User: How can an antibody grip a largely helical surface that mixes positive and negative charges with polar groups and nonpolar carbon? My target is a virion structural protein from Agricanvirus.

Target sequence: MKQVAANVNVLSVDYRFGAKQMETYAKFITDALTAGRKVFIYADKEARAKVNELFPNVLGQEVMEKVLVRAYPISELTAVNVGRGMSNMSAIFISETGRYTDLITKTFSVVTGHDALIVECSEVVA

Starting Fv: VH: QVQLQESGPGLVKPSQTLSLTCSFSGFSLTTKSSSVGWIRQPSGKGLEWLAHIWYSGKTYYNPSLKSRLTISKDTSKNQVSLKITSVTAADTAVYFCAHLKGGPGTLSYWGQGTLVTVSS VL: DIQMTQSTSSLSASVGDRVTITCRASQSVDERLNWYQQKPGKAVKLLIYYADLLQSGVPSRFSGSGSGTDYTLTISSLQQEDFATYFCQQFLNGLVTFGQGTKLEIK

Predicted starting complex, target first:
């Protein structure tokens, strides 16, 4: 896991929803909730289906009631709006493309009380 | 395969307590993501959520009906029960039970429903 | 208390049409919104969960969209078996409310 800003970490993985990755997500979420932060997961459609299938089994229903699962940003304006977001926001970003990683990192790095975990899958070089 | 079946009295007199049982198979109330809930539908009308109960025993009730509702589970029998006290004609409806899988409010699998008529 | 409004109680369409059913919440439900299909004599069927996720076994002609307070269910090419009543449902904060339903009638 690589820290790319004071409050932004990038997790590069071969598998987005393996047991080790789920442990990392669960720790990020529980730490954020303990700190009184609002917790969001921004994910593409396939990842949101997996989040809603798998995370309740690991985190339990009461934790998942406090976690908001949203669509991954589809535009620069939407990505900036997510990054400026609500006060005391913790967010996990899960996307196949990582299209807005740099923009999200920049936006989160200038807003106090925010943190982010950006999940990137390893690319296969053809 | 997930299956749920409601059973109830069919006919209940006003002021009595209505008791319903949901018997289910294909899942168990032993996992963190498992819950069973109750929904009703008066003839020709919409769906009204009543209550649900989680594997932990935690319960959620429709606030407008909460004083009259009790939901309980028997995990060893794969059964969930609902009681509605002091029934009136307004409680005449088809009653469904449903499995909430993988989230706090998604009613993934439903039973066929059982009709309960409240009549003097 | 979150109220769910389906402004159209009945909708008529022909086989092959694109059909859109709308649902409005009295406050933002943060995409915690599901769509169900009810046919007489059959169990209620979940179609769409979390606003836009397709339930396993549901045909791909069904789709959901929306955010905040405004949500839609779309059937891209209406089939004869799609004659049914459709309900939206929110589940914010562990409480559940349904819309009043939209009956889809095939011309």

Reply: It has to repay the cost of stripping water from that surface with complementary shape and chemistry. All structures and binding effects here are predicted rather than measured. H: and L: mark the antibody's heavy and light chains, each numbered sequentially; target residues have no prefix.

User: L:L54 in CDR-L2 makes no lasting target contact. If L:L54D were the only change, would binding stay the same?

Reply: No, it is predicted to increase, and the mutation is kept. Aspartate forms a salt bridge with K45, though shedding a leucine with no partner could also explain the gain.

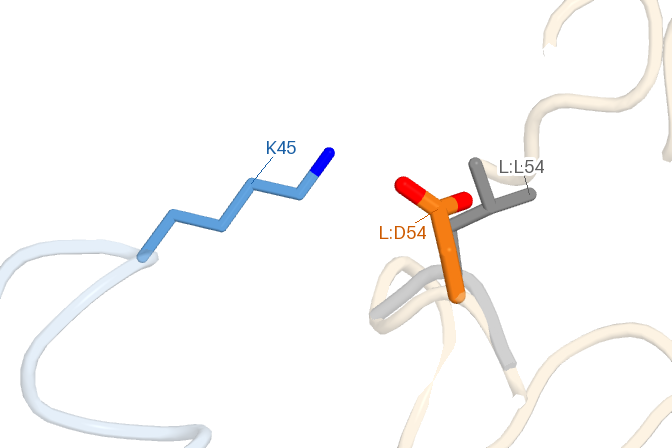
L:L54D beside K45, with the old side chain gray, the new one orange and target residues blue. Only one of the repeated predictions is pictured each time, with dashes for its possible hydrogen bonds; only those that persist from model to model count as bonds in the text.

User: Framework residue L:Y49 grazes A49. Tell me if L:Y49R compromises binding.

Reply: Yes, predicted binding suffers, so tyrosine stays. Arginine only brushes A49 and N52, which explains little; its charge may be unwelcome near K45 and R48.

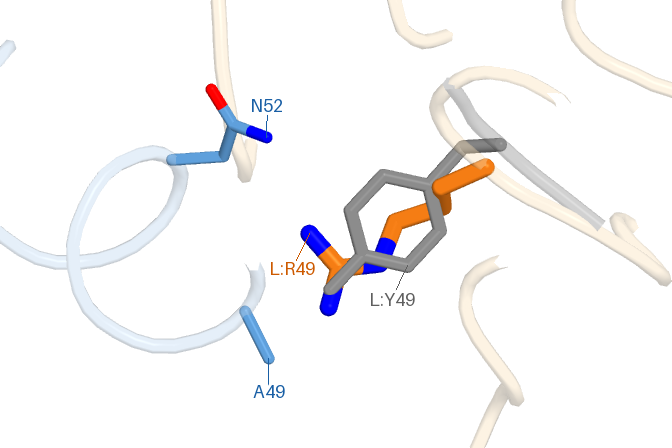
L:Y49R with A49 and N52.

User: H:S33 in CDR-H1 rests against P56 and hydrogen-bonds to N57. Would I regret ordering H:S33N?

Reply: Not really; modelled binding is about unchanged, and serine stays. Asparagine bonds to the backbones of P56 and Q61 and touches G60, but the N57 bond and H:K32's contact with G60 go, suggesting an even trade.

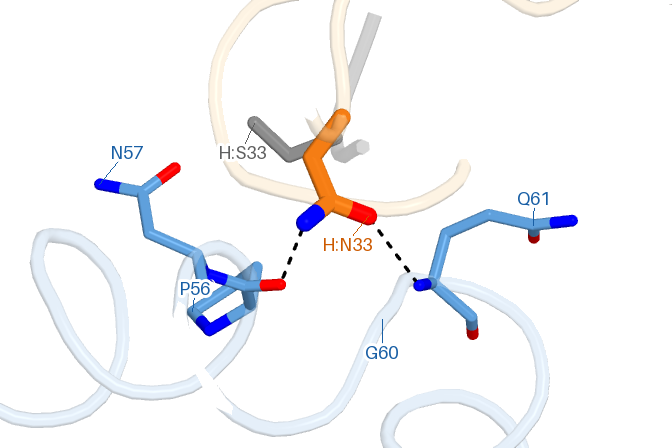
H:S33N with P56, N57, G60 and Q61.

User: L:D30 in CDR-L1 touches L68 and forms a salt bridge with R70. Does L:D30Y give better affinity than the best design so far?

Reply: Yes, better predicted affinity, so it carries forward. Tyrosine lies against F40, L68 and R70, and covering their nonpolar surfaces probably outweighs the lost charge pair. Elsewhere, L:G94's backbone gains a bond to E65, while H:K58 loses its salt bridge with E62.

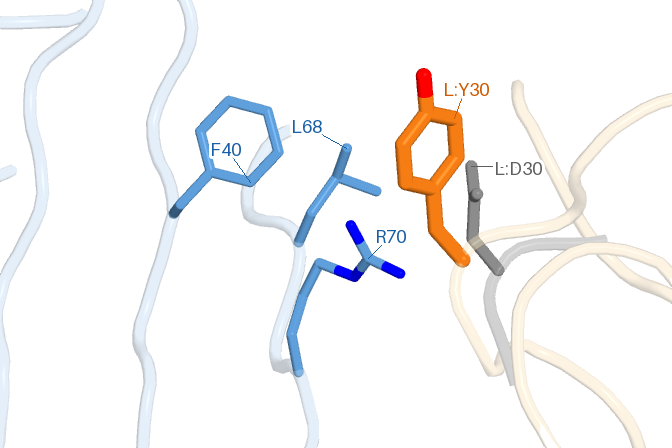
L:D30Y with F40, L68 and R70.

User: L:D52 in CDR-L2 pairs with R48 and bonds to K45 through its own backbone. Does L:D52W weaken or strengthen binding?

Reply: It greatly weakens predicted binding, so aspartate stays. The mutant cannot be placed reliably on the target, leaving its contacts unknown. Lost charge and added bulk are plausible causes.

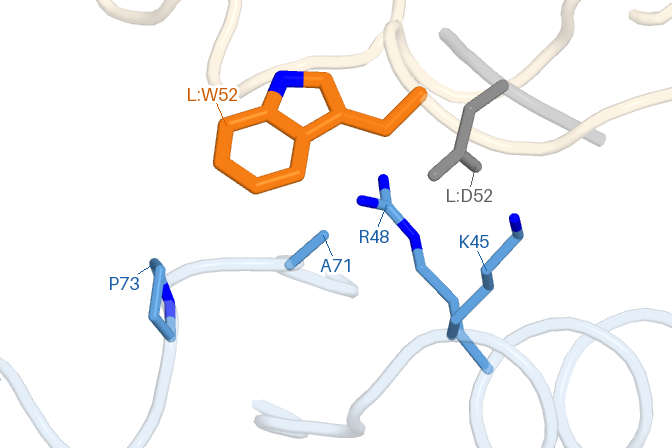
L:D52W with K45, R48, A71 and P73.

User: H:K58 in CDR-H2 now only skims E62. With H:K58R as the sole difference, would binding remain the same?

Reply: Yes, it is expected to stay about level, and lysine remains. Arginine settles against E62, while L:Y30 loses contact with F40. Either positive side chain seems adequate.

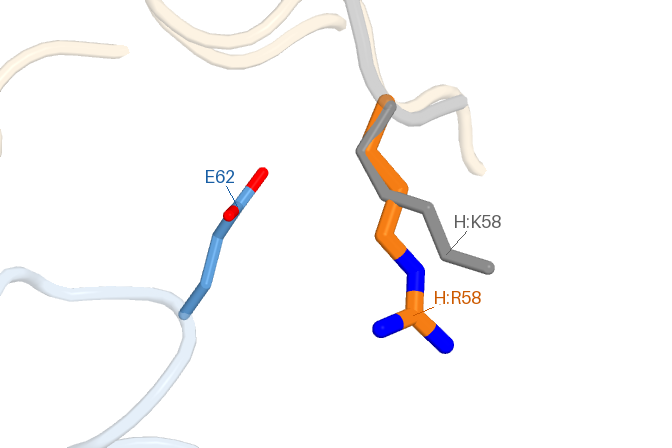
H:K58R with E62.

User: L:L53 in CDR-L2 sits against K45 and A49. Tell me whether L:L53T compromises binding.

Reply: Yes, computed binding is compromised, so leucine stays. Threonine keeps only A49, and K45 loses its links to L:D52 and L:D54. L:Y30 also leaves F40, although H:K32 picks up L59. Leucine's longer nonpolar side chain probably helps hold K45 in place.

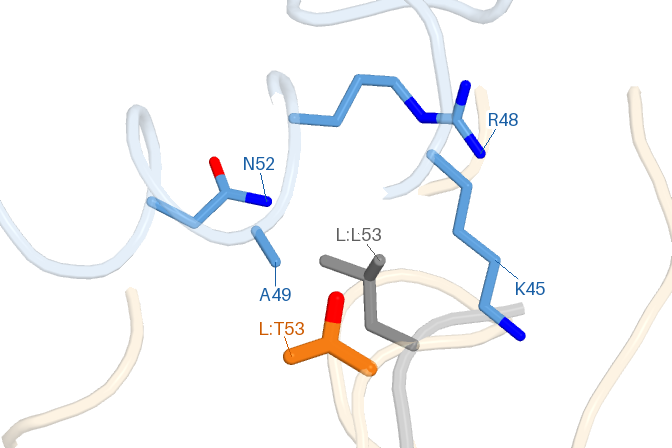
L:L53T with K45, R48, A49 and N52.

User: L:D54 has that salt bridge with K45. Is L:D54G something I'd regret ordering?

Reply: Not really; predicted binding hardly moves, and aspartate is retained. Glycine makes no stable target contact, so the bridge looks dispensable. The earlier gain may owe more to removing leucine.

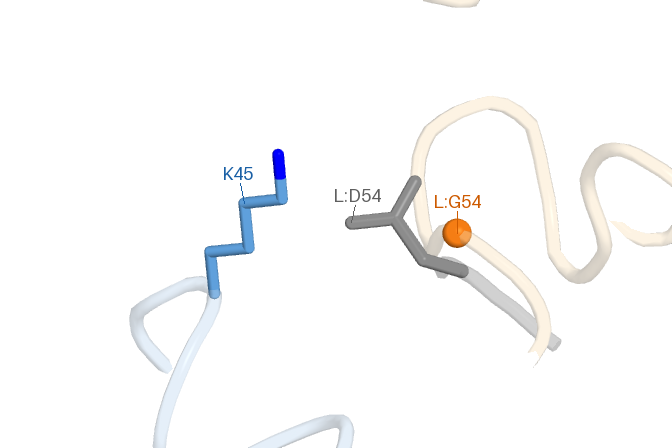
L:D54G with K45.

User: H:W54 in CDR-H2 leans on Q61 and E62. Does H:W54L improve affinity over the best design so far?

Reply: Yes, modelled affinity is better, and leucine is adopted. It touches just E62, but H:S35 and the backbone of H:S33 gain hydrogen bonds to Q61, and H:S33 nestles against N57. Removing the bulky ring may let CDR-H1 fit more closely.

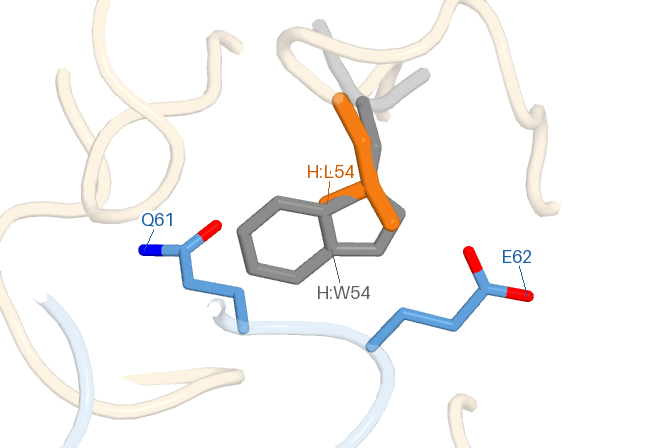
H:W54L with Q61 and E62.

User: L:D52 still holds R48 by charge and K45 by a backbone bond. Does L:D52M weaken or strengthen binding?

Reply: It weakens it in the prediction, so aspartate stays. Methionine scarcely meets either residue, and L:E31 loses its bond to A71's backbone. Both uncharged replacements do worse, suggesting that the pairing with R48 matters.

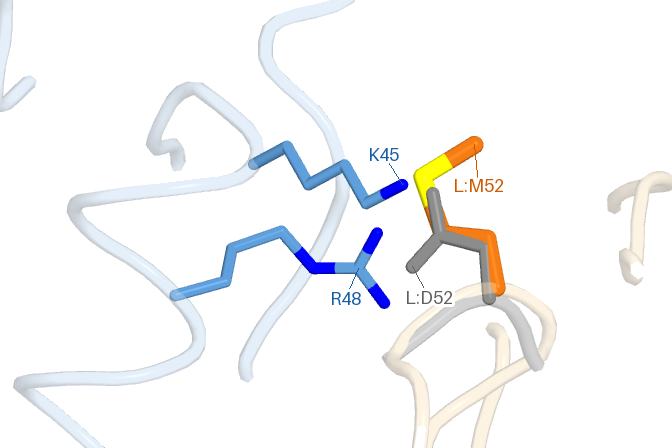
L:D52M with K45 and R48.

User: H:K32 in CDR-H1 touches V58 and G60 and bonds to the backbones of V58 and Q61. If only H:K32Y changed, would binding hold?

Reply: Yes, computed binding is about the same; lysine stays. Tyrosine keeps G60 and the Q61 bond but loses V58. New contacts from H:Y55 to G60 and Q61, and from H:S56 to E62, may offset that and the loss of H:K58's salt bridge.

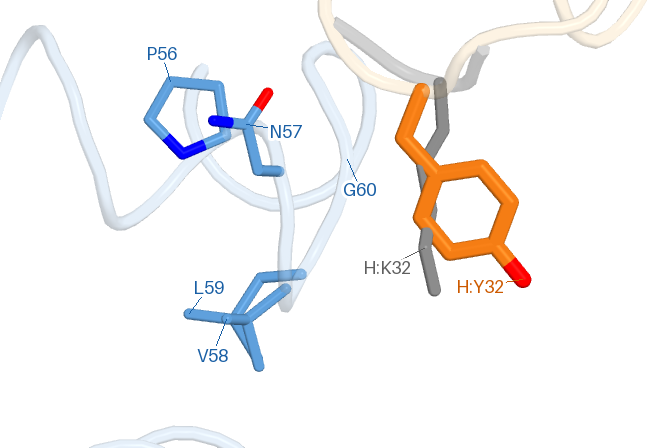
H:K32Y with the target stretch from P56 to G60.

User: L:Y50 in CDR-L2 rests on N52. Tell me if L:Y50T compromises binding.

Reply: No, predicted binding is intact, though tyrosine is retained. Threonine merely grazes R48 and N52, and L:E31's bond to A71 disappears, so the ring apparently contributes little.

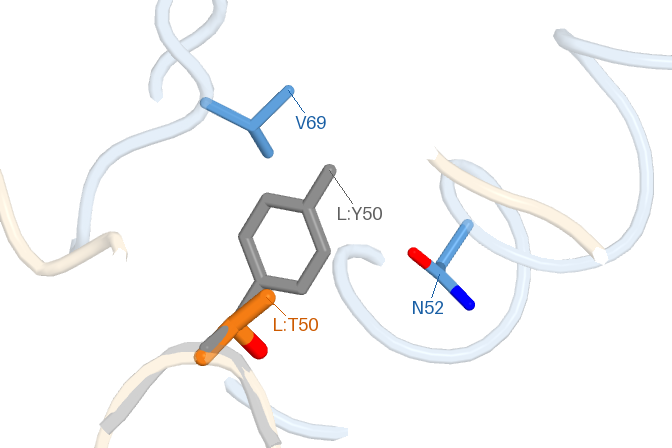
L:Y50T with N52 and V69.

User: H:L54 contacts E62. Would I regret ordering the H:L54R mutant?

Reply: Not really; expected binding is similar, and leucine stays. Arginine touches E62, hydrogen-bonds to Q61 and pairs with E65. H:S56 and H:P104 gain contacts, but H:K58's bridge to E62 and L:G94's bond to E65 go. Since arginine matches leucine, avoiding tryptophan's rigid bulk may be what counts.

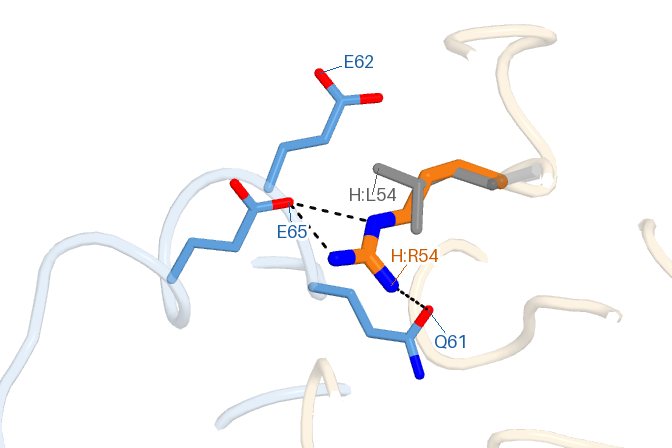
H:L54R with Q61, E62 and E65.

User: L:R32 in CDR-L1 bonds to the backbones of M64, E65 and V67 and lies against E65 and L68. Does L:R32K give better affinity?

Reply: No, about equal predicted affinity, so arginine stays. Lysine keeps the backbone bonds to E65 and V67, which seem sufficient, and H:P104 gains contact with Q61.

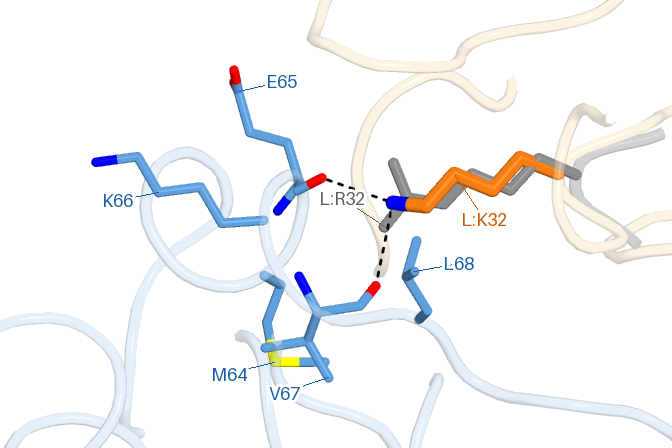
L:R32K with the target stretch from M64 to L68.

User: L:Y50 still sits on N52. Does L:Y50W weaken or strengthen binding?

Reply: Neither; modelled binding is steady, and tyrosine remains. Tryptophan reaches V51 and V69 as well as N52, but side-chain size appears to matter little here.

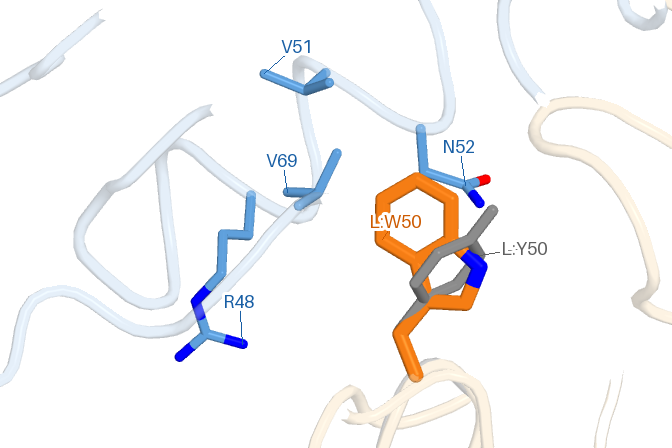
L:Y50W with R48, V51, N52 and V69.

User: Which design ranks best overall, and what does this target want?

Reply: The one combining L:L54D, L:D30Y and H:W54L. It is predicted to bind far better than the start, with a confidently modelled interface.

Its sequence: VH: QVQLQESGPGLVKPSQTLSLTCSFSGFSLTTKSSSVGWIRQPSGKGLEWLAHILYSGKTYYNPSLKSRLTISKDTSKNQVSLKITSVTAADTAVYFCAHLKGGPGTLSYWGQGTLVTVSS VL: DIQMTQSTSSLSASVGDRVTITCRASQSVYERLNWYQQKPGKAVKLLIYYADLDQSGVPSRFSGSGSGTDYTLTISSLQQEDFATYFCQQFLNGLVTFGQGTKLEIK

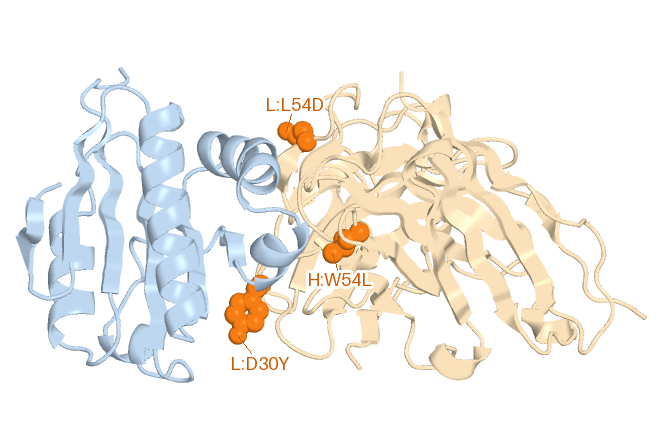
The final complex, with the target pale blue, the binder pale orange and side chains that differ from the start as orange spheres.

On the light chain, the predictions favor an aromatic ring at L:30 against F40, L68 and R70, an acid at L:52 facing R48, and leucine at L:53 against K45 and A49. Either arginine or lysine at L:32 can engage the target's backbone, and aspartate or glycine suits L:54. On the heavy chain, they favor leucine or arginine at H:54, with CDR-H1 and the CDR-H3 backbone hydrogen-bonding to Q61. H:32, H:33, H:58 and L:50 tolerate the replacements tried.

The predictions argue against large uncharged residues at L:52, threonine at L:53, arginine at L:49, leucine at L:54 and tryptophan at H:54.